The binder, a nanobody, covers a largely helical surface of a halobacterial output domain-containing protein. Two segments of the target chain form this patch, which mixes small and hydrophobic residues with several acidic side chains.

Target sequence: MSHPVRAARRYVQRDHASIVSGIDACADAVAEPWDTARTTDADAVADGLHRALEETGILESLPGVLAGAVDATGHELRARPVAGPPYVVVTSRGPVLRATIDPGRLVIRFDAFEVVRDSEPGHPPAYRRRDGVELAVSIE

Starting nanobody sequence: QLQLVESGGGLVQAGGSMRLSCAASRNVFYFVMGWHRQAPGKQRELVAKILLGGTTVADSVKGRFTISRDNTKNTVYLQMNSLKVEDTAVYYCAAHSYKTDEDYWGQGTQVTVSS

Co-folded model of the target and the binder:
Amino acid sequence: MSHPVRAARRYVQRDHASIVSGIDACADAVAEPWDTARTTDADAVADGLHRALEETGILESLPGVLAGAVDATGHELRARPVAGPPYVVVTSRGPVLRATIDPGRLVIRFDAFEVVRDSEPGHPPAYRRRDGVELAVSIE
Amino acid sequence: QLQLVESGGGLVQAGGSMRLSCAASRNVFYFVMGWHRQAPGKQRELVAKILLGGTTVADSVKGRFTISRDNTKNTVYLQMNSLKVEDTAVYYCAAHSYKTDEDYWGQGTQVTVSS
């Protein structure tokens, strides 16, 4: 992948390992009360993760992570990012940081949950805790 | 402000066990709570930390030390088993809040492991 993607990934891994660890802990807390290893309630996962990130203060740190990642690419943000759309979105898989830069839209995902699909017709997809947080960076 | 008070340190024989406690002056449920240690002439090192229910334990003490918390008492514990002479250090309780980006430290408690 291009130099900007590698620069952003390296920045987050080197300078924000504690944030990644914190997201991991928040995801553990979301899954902790589950009766089984899985849930089909995607909104509860997203809302629970958002609340944990907000209460710990990690959510408010994410705009700074995004700004630093963009800076690491050598590109510029047009505006100061905030802890909400369009810059920060908390999904049922994890938080996502997004910024428009010259080569395209930089997307940084912190994947803490994965979708498990049942082959049975009519069964909704389920979410389960990943082993750790998978950091994924791309330009779309 | 947040005050942290460690207790439970002292002298113990190698192979023994000890439990450290860290009492926080207010609710620390959403804080990163941790134990660090510093032996004479060495850098302070992380031993274990806990955020909500997620824990991290340093490789040097993995399988021997466990961090836990009792949120109703605003207290964090470090259970130390199979103690070795190299575990001798001053142990500090620490707290970090991402909301304020501030670190809080206790005064430290001495743990001495004799052979």
């Amino acid at each position: 992948m291009s130099h900007p993607v590698r620069a952003a990934r390296r920045y987050v891994q080197r300078d924000h390992a504690s944030i990644v660890s914190g997201i991991d802990a928040c995801a553990d807390a979301v899954a902790e009360p589950w009766d089984t290893a899985r849930t089909t309630d995607a909104d509860a996962v997203a809302d629970g993760l958002h609340r944990a990130l907000e209460e710990t203060g990690i959510l408010e740190s994410l705009p700074g992570v995004l700004a630093g990642a963009v800076d690491a690419t050598g590109h510029e943000l047009r505006a100061r990012p905030v802890a909400g759309p369009p810059y920060v979105v908390v999904t049922s898989r994890g938080p996502v940081l997004r910024a428009t830069i010259d080569p395209g839209r930089l997307v940084i995902r912190f994947d803490a949950f994965e979708v498990v699909r049942d082959s049975e017709p009519g069964h909704p997809p389920a979410y389960r805790r990943r082993d750790g947080v998978e950091l994924a960076v791309s330009i779309e | 402000q947040l005050q942290l008070v460690e207790s439970g340190g002292g002298l113990v024989q190698a192979g023994g066990s000890m439990r450290l406690s860290c009492a926080a002056s207010r609710n620390v449920f959403y804080f990163v709570m941790g134990w660090h240690r510093q032996a004479p002439g060495k850098q302070r090192e992380l031993v274990a930390k806990i955020l909500l229910g997620g824990t991290t334990v340093a490789d040097s003490v993995k399988g021997r030390f466990t961090i836990s918390r009792d949120n109703t008492k605003n207290t964090v514990y470090l259970q130390m088993n199979s103690l070795k002479v190299e575990d001798t250090a001053v142990y500090y309780c620490a707290a970090h809040s991402y909301k304020t980006d501030e670190d809080y430290w206790g005064q430290g408690t001495q743990v001495t492991v004799s052979s």

All structures and binding outcomes described here are computed predictions, with no affinity measurements behind them. Residues are numbered sequentially along each chain, not by an antibody scheme.

In the starting design, Tyr30 of CDR1 rests against target Glu55 and Thr56. In CDR2, Leu51 lies on target Gly22 and Ala25, and Leu52 on Cys26, Ala29 and Thr56. In CDR3, Tyr98 hydrogen-bonds to the backbone of target Ser18 and covers Ile19, Gly57 and Ile58, while Lys99 meets target Glu55 and Gly57.

Round 1 makes the substitution L51V in CDR2, which is predicted to impair binding. Leucine lies against target Gly22 and Ala25, whereas the valine variant cannot be placed reliably on the target. A shorter, beta-branched side chain may struggle to reach such small residues. The starting design remains the running best.

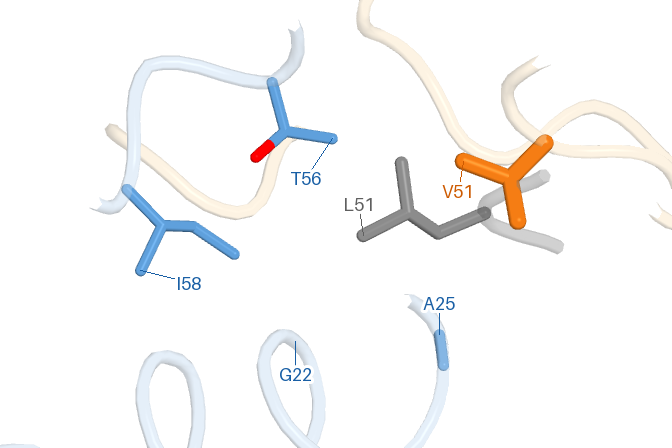
L51V is shown with the old side chain in gray, the new one in orange, and target Gly22, Ala25, Thr56 and Ile58 in blue. Each close-up shows one of several predicted models, with close polar atoms joined by dashes; the text goes by what most predictions agree on, which may be fewer bonds.

In round 2, H96F in CDR3 is superior by the score. His96 has no stable contact with the target, and Phe96 only grazes target Ser18, although binder Tyr98 gains a contact with target Gly22. The benefit may be indirect, with the more hydrophobic ring helping to position the loop. H96F is carried forward.

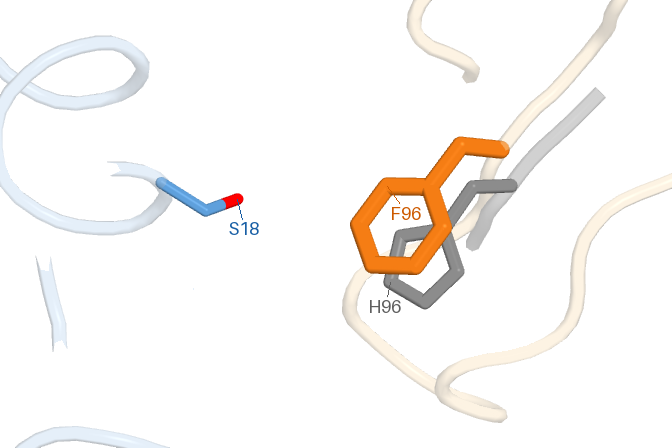
H96F is shown beside target Ser18.

Round 3 introduces G54S in CDR2 and is predicted to boost binding greatly. Glycine only brushes target Ala25 and Asp28, while serine sits against both and hydrogen-bonds to Asp28. A small hydroxyl side chain suits a carboxylate at close range, which probably explains the gain, even though binder Tyr98 loses its contact with target Gly22. G54S joins the running best.

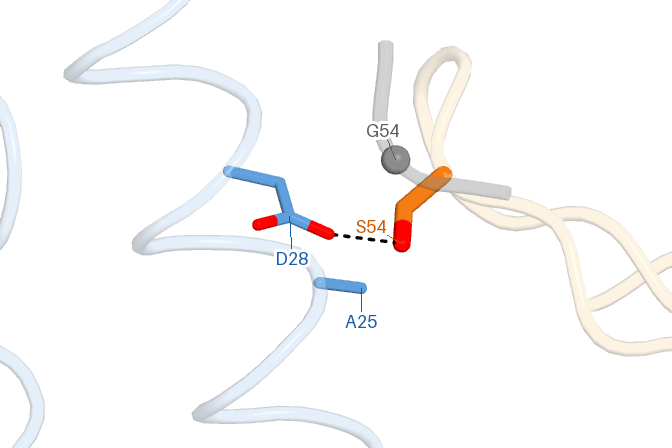
G54S is shown with target Ala25 and Asp28.

Y98L, the CDR3 substitution of round 4, is far inferior by the score. Tyrosine spans target Ser18, Ile19, Gly57 and Ile58, but leucine keeps only Gly57 and cannot make the hydrogen bond to the Ser18 backbone. Elsewhere, binder Lys49 loses a hydrogen bond to target Ser21, and binder Leu52 trades target Ala29 and Thr56 for Ala25. A new salt bridge between binder Lys99 and target Glu55 does not compensate. Leucine appears too small to bridge the two target segments, and Tyr98 stays.

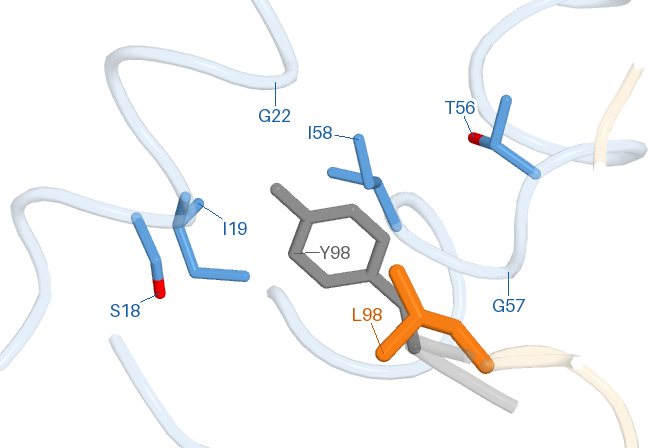
Y98L is shown among target Ser18, Ile19, Gly22, Thr56, Gly57 and Ile58.

Round 5 tests Y30W in CDR1, which is predicted to diminish binding. Tryptophan keeps the contacts with target Glu55 and Thr56 and also reaches Ala52. However, binder Lys49 loses its hydrogen bond to target Ser21, and binder Leu52 and Ser54 no longer rest on target Thr56 and Asp28, respectively. The larger ring may gain its reach at the expense of the CDR2 fit, and the substitution is dropped.

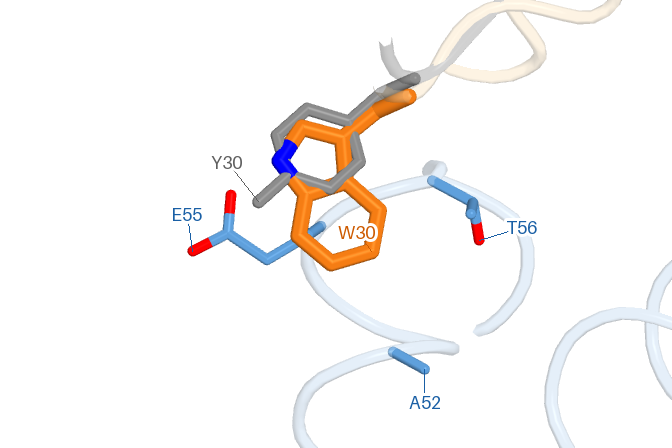
Y30W is shown with target Ala52, Glu55 and Thr56.

With Y98F in round 6, predicted binding is essentially unchanged. Phenylalanine lacks the hydrogen bond to the target Ser18 backbone but still covers Ser18, Ile19, Gly57 and Ile58, and binder Lys99 adds packing against target Glu55. This suggests that the aromatic ring matters more here than the hydroxyl. The running best keeps tyrosine.

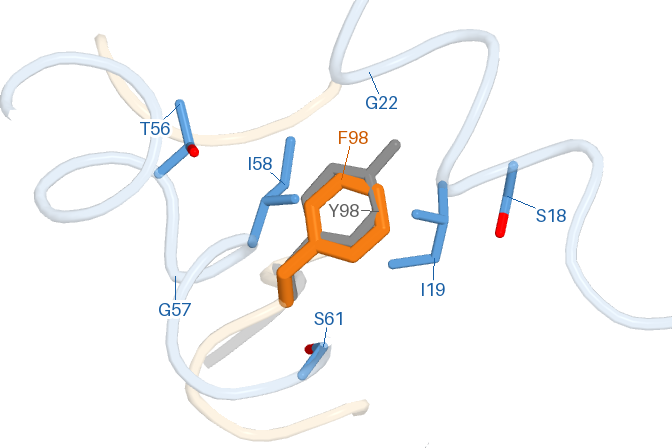
Y98F is shown with target residues including Ser18, Ile19, Gly57 and Ile58.

Round 7 combines T56D in the binder's CDR2 with Y98L, and the pair is predicted to impair binding severely. The binder's Thr56 has no stable target contact, whereas Tyr98 spans both target segments. The variant has no dependable modelled placement. Because Y98L alone is already very costly, the effect of the aspartate cannot be separated. Neither substitution is kept.

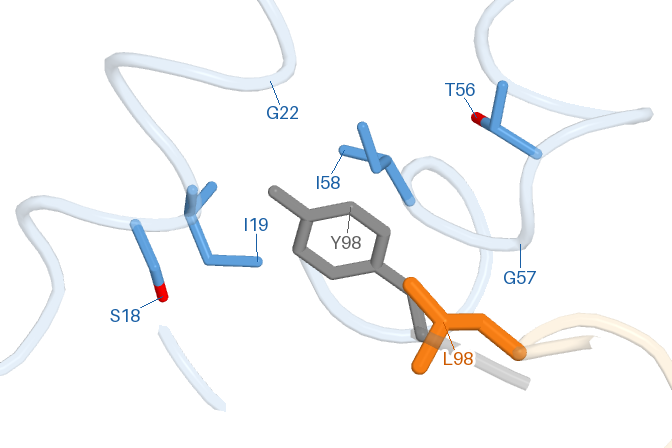
Y98L from this pair is shown with target Ser18, Ile19, Gly22, Thr56, Gly57 and Ile58.

In round 8, S54I and K99S together are far inferior by the score. In the running best, Ser54 hydrogen-bonds to target Asp28, and Lys99 hydrogen-bonds to the backbone of target Glu55 while lying along Thr56 and Gly57. Isoleucine has no hydroxyl and serine lacks the reach of lysine, so either change could contribute. The variant's position on the target is uncertain, and it is set aside.

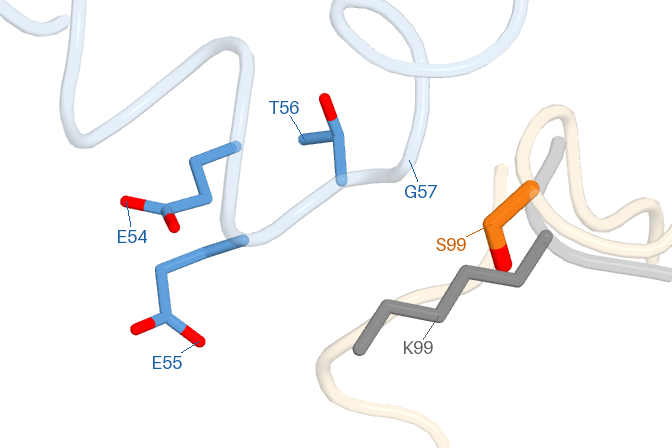
K99S is shown near target Glu54, Glu55, Thr56 and Gly57, with the variant overlaid on the earlier design's pose.

Round 9 pairs F29R in CDR1 with D103T in CDR3 and is predicted to improve binding. Neither position touches the target consistently before or after, so the contacts do not explain the result. Both substitutions make the binder's net charge more positive, which might suit this acidic surface, but neither can be credited alone. Both are carried forward.

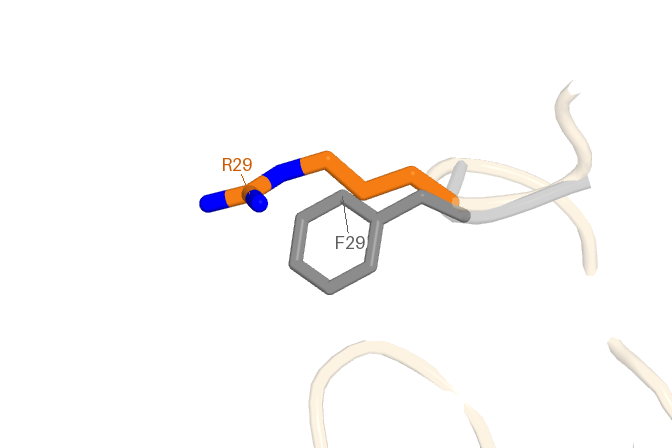
F29R is shown with no target residue close enough to be drawn.

Y30L and Y98L, combined in round 10, are predicted to diminish binding sharply. In the running best, Tyr30 hydrogen-bonds to target Glu55 and rests on Glu55 and Thr56, while Tyr98 covers target Ser18, Ile19, Gly57 and Ile58. With both rings replaced, the model finds no reliable binding arrangement. Y98L may account for much of the loss, and both tyrosines are retained.

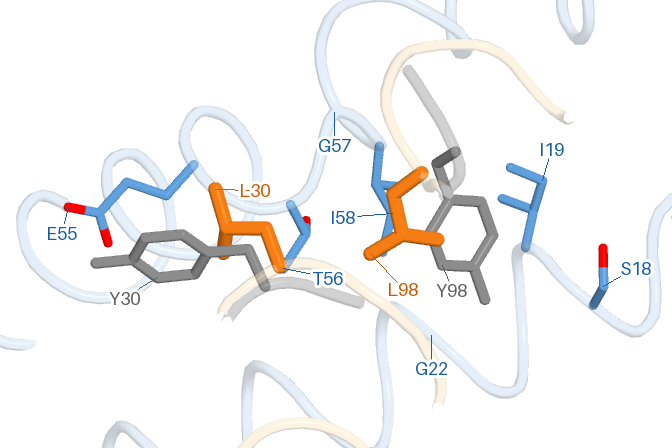
Y30L and Y98L are overlaid on the earlier design's pose, near target residues including Ser18, Ile19, Glu55, Thr56 and Ile58.

Round 11 makes the single substitution Y30K, which is far inferior by the score. Lysine still touches target Glu55 but loses the tyrosine's hydrogen bond to it and the contact with Thr56. Binder Lys99 also loses its bond to the target Glu55 backbone. Binder Arg29 gains a salt bridge with target Glu55 and binder Leu51 reaches target Thr56, but these do not offset the losses. A flexible, positively charged chain seems a poor replacement for the ring, even beside a glutamate, and Tyr30 stays.

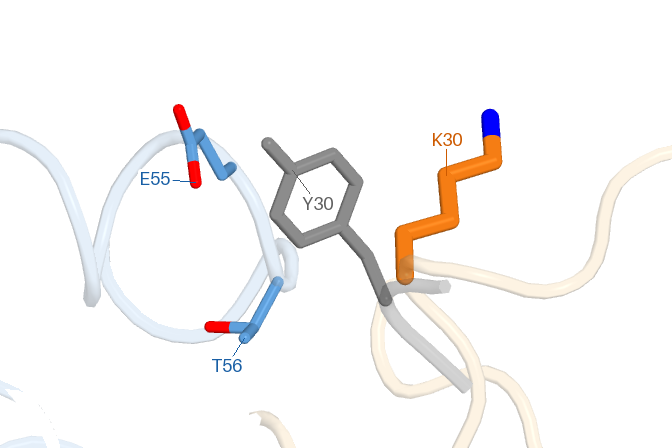
Y30K is shown with target Glu55 and Thr56.

In round 12, K99S on its own is predicted to impair binding. Serine loses the hydrogen bond to the target Glu55 backbone and only skims Thr56 and Gly57, probably because it is too short. The penalty is smaller than in round 8, which suggests that S54I adds harm there, although the two rounds start from different designs. The running best keeps Lys99.

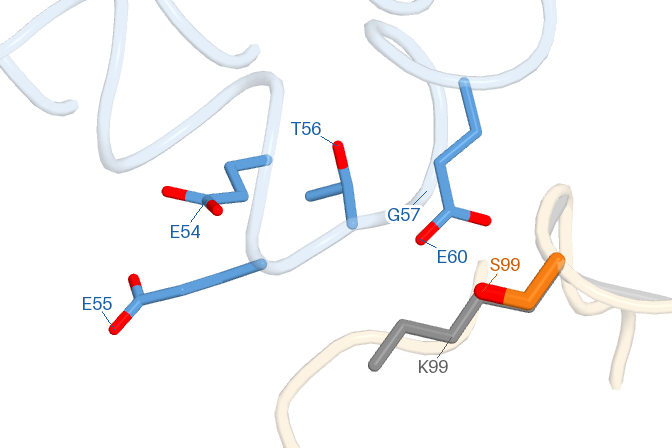
K99S is shown with target Glu54, Glu55, Thr56, Gly57 and Glu60.

Round 13 brings Y30H together with Y98I, and the variant is predicted to diminish binding greatly. Histidine offers a smaller ring to target Glu55 and Thr56, and isoleucine offers no flat face to the patch around target Ile19 and Ile58. The modelled complex is too uncertain to show new contacts, and the loss cannot be divided between the substitutions. Neither is adopted.

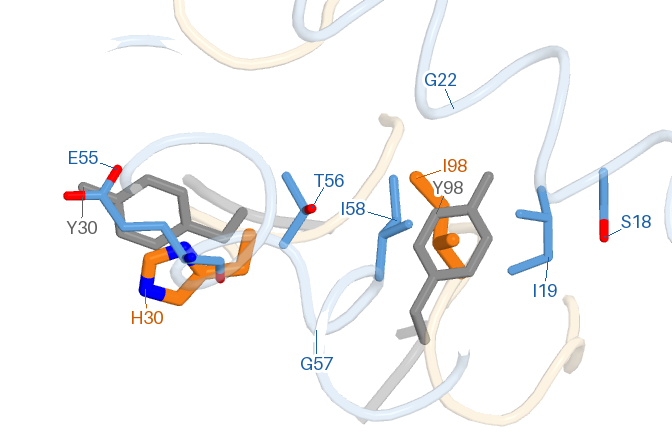
Y30H and Y98I are shown with target residues including Ser18, Ile19, Glu55, Thr56 and Ile58.

Y98D in round 14 is far inferior by the score. A short, charged side chain replaces the ring that covers target Ser18, Ile19, Gly57 and Ile58, and no trustworthy placement emerges. Aspartate would probably leave this patch unfilled and be costly to bury beside the isoleucines. The running best is unchanged.

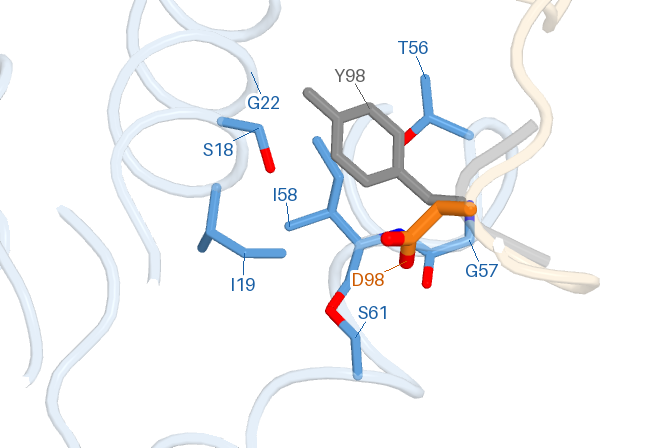
Y98D is overlaid on the earlier design's pose, near target residues including Ser18, Ile19, Gly57 and Ile58.

Round 15 combines K49H in CDR2 with Y98V and is predicted to impair binding severely. Histidine may be too short to reproduce the hydrogen bond from Lys49 to target Ser21, and valine has little of the surface that Tyr98 presents to the target. The variant cannot be positioned with confidence. The outcome matches every other loss of the ring at position 98, so the effect of K49H remains unknown, and neither substitution is kept.

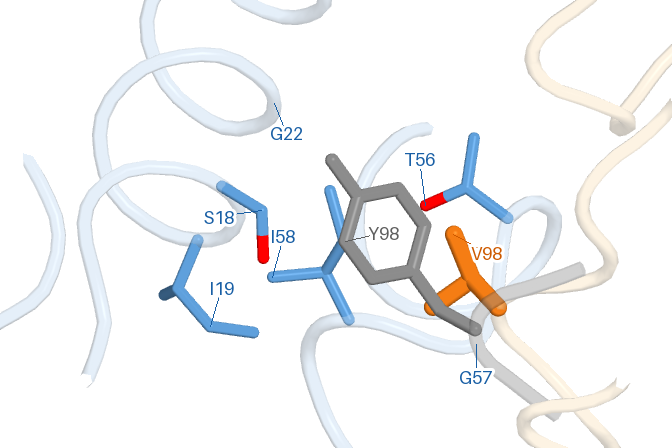
Y98V is overlaid on the earlier design's pose, near target Ser18, Ile19, Gly22, Thr56, Gly57 and Ile58.

The best design overall comes from round 9 and carries F29R, G54S, H96F and D103T. It is far superior to the starting design by the score, and its interface is predicted with confidence.

Final nanobody sequence: QLQLVESGGGLVQAGGSMRLSCAASRNVRYFVMGWHRQAPGKQRELVAKILLGSTTVADSVKGRFTISRDNTKNTVYLQMNSLKVEDTAVYYCAAFSYKTDETYWGQGTQVTVSS

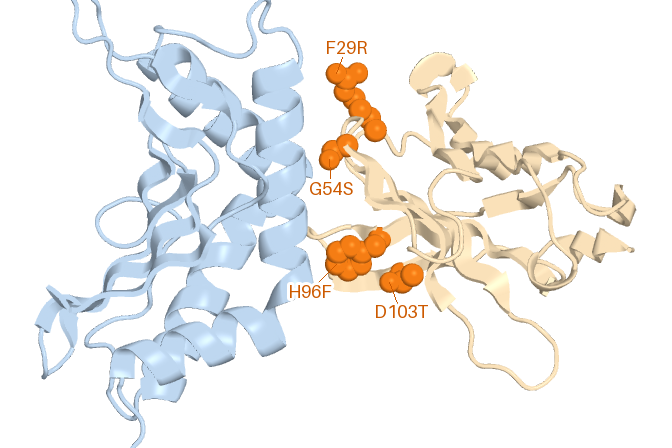
The final complex is shown with the target in pale blue, the binder in pale orange, and the side chains that differ from the start as orange spheres.

Against this target, the predictions favor an aromatic ring at binder position 98, either tyrosine or phenylalanine, spanning target Ser18, Ile19, Gly57 and Ile58. They favor tyrosine at position 30 against target Glu55 and Thr56, and a long lysine at 99 that reaches the target Glu55 backbone. In CDR2, they favor a small hydrogen-bonding serine at 54 facing target Asp28, and leucine at 51 over target Ala25. Binder Leu52 adds hydrophobic contact and Lys49 a hydrogen bond, although neither is varied alone. Phe96 and the pairing of Arg29 with Thr103 are preferred in the binder despite little or no direct contact. The predictions disfavor aliphatic or acidic residues at 98, tryptophan or lysine at 30, and shortening Leu51 to valine or Lys99 to serine.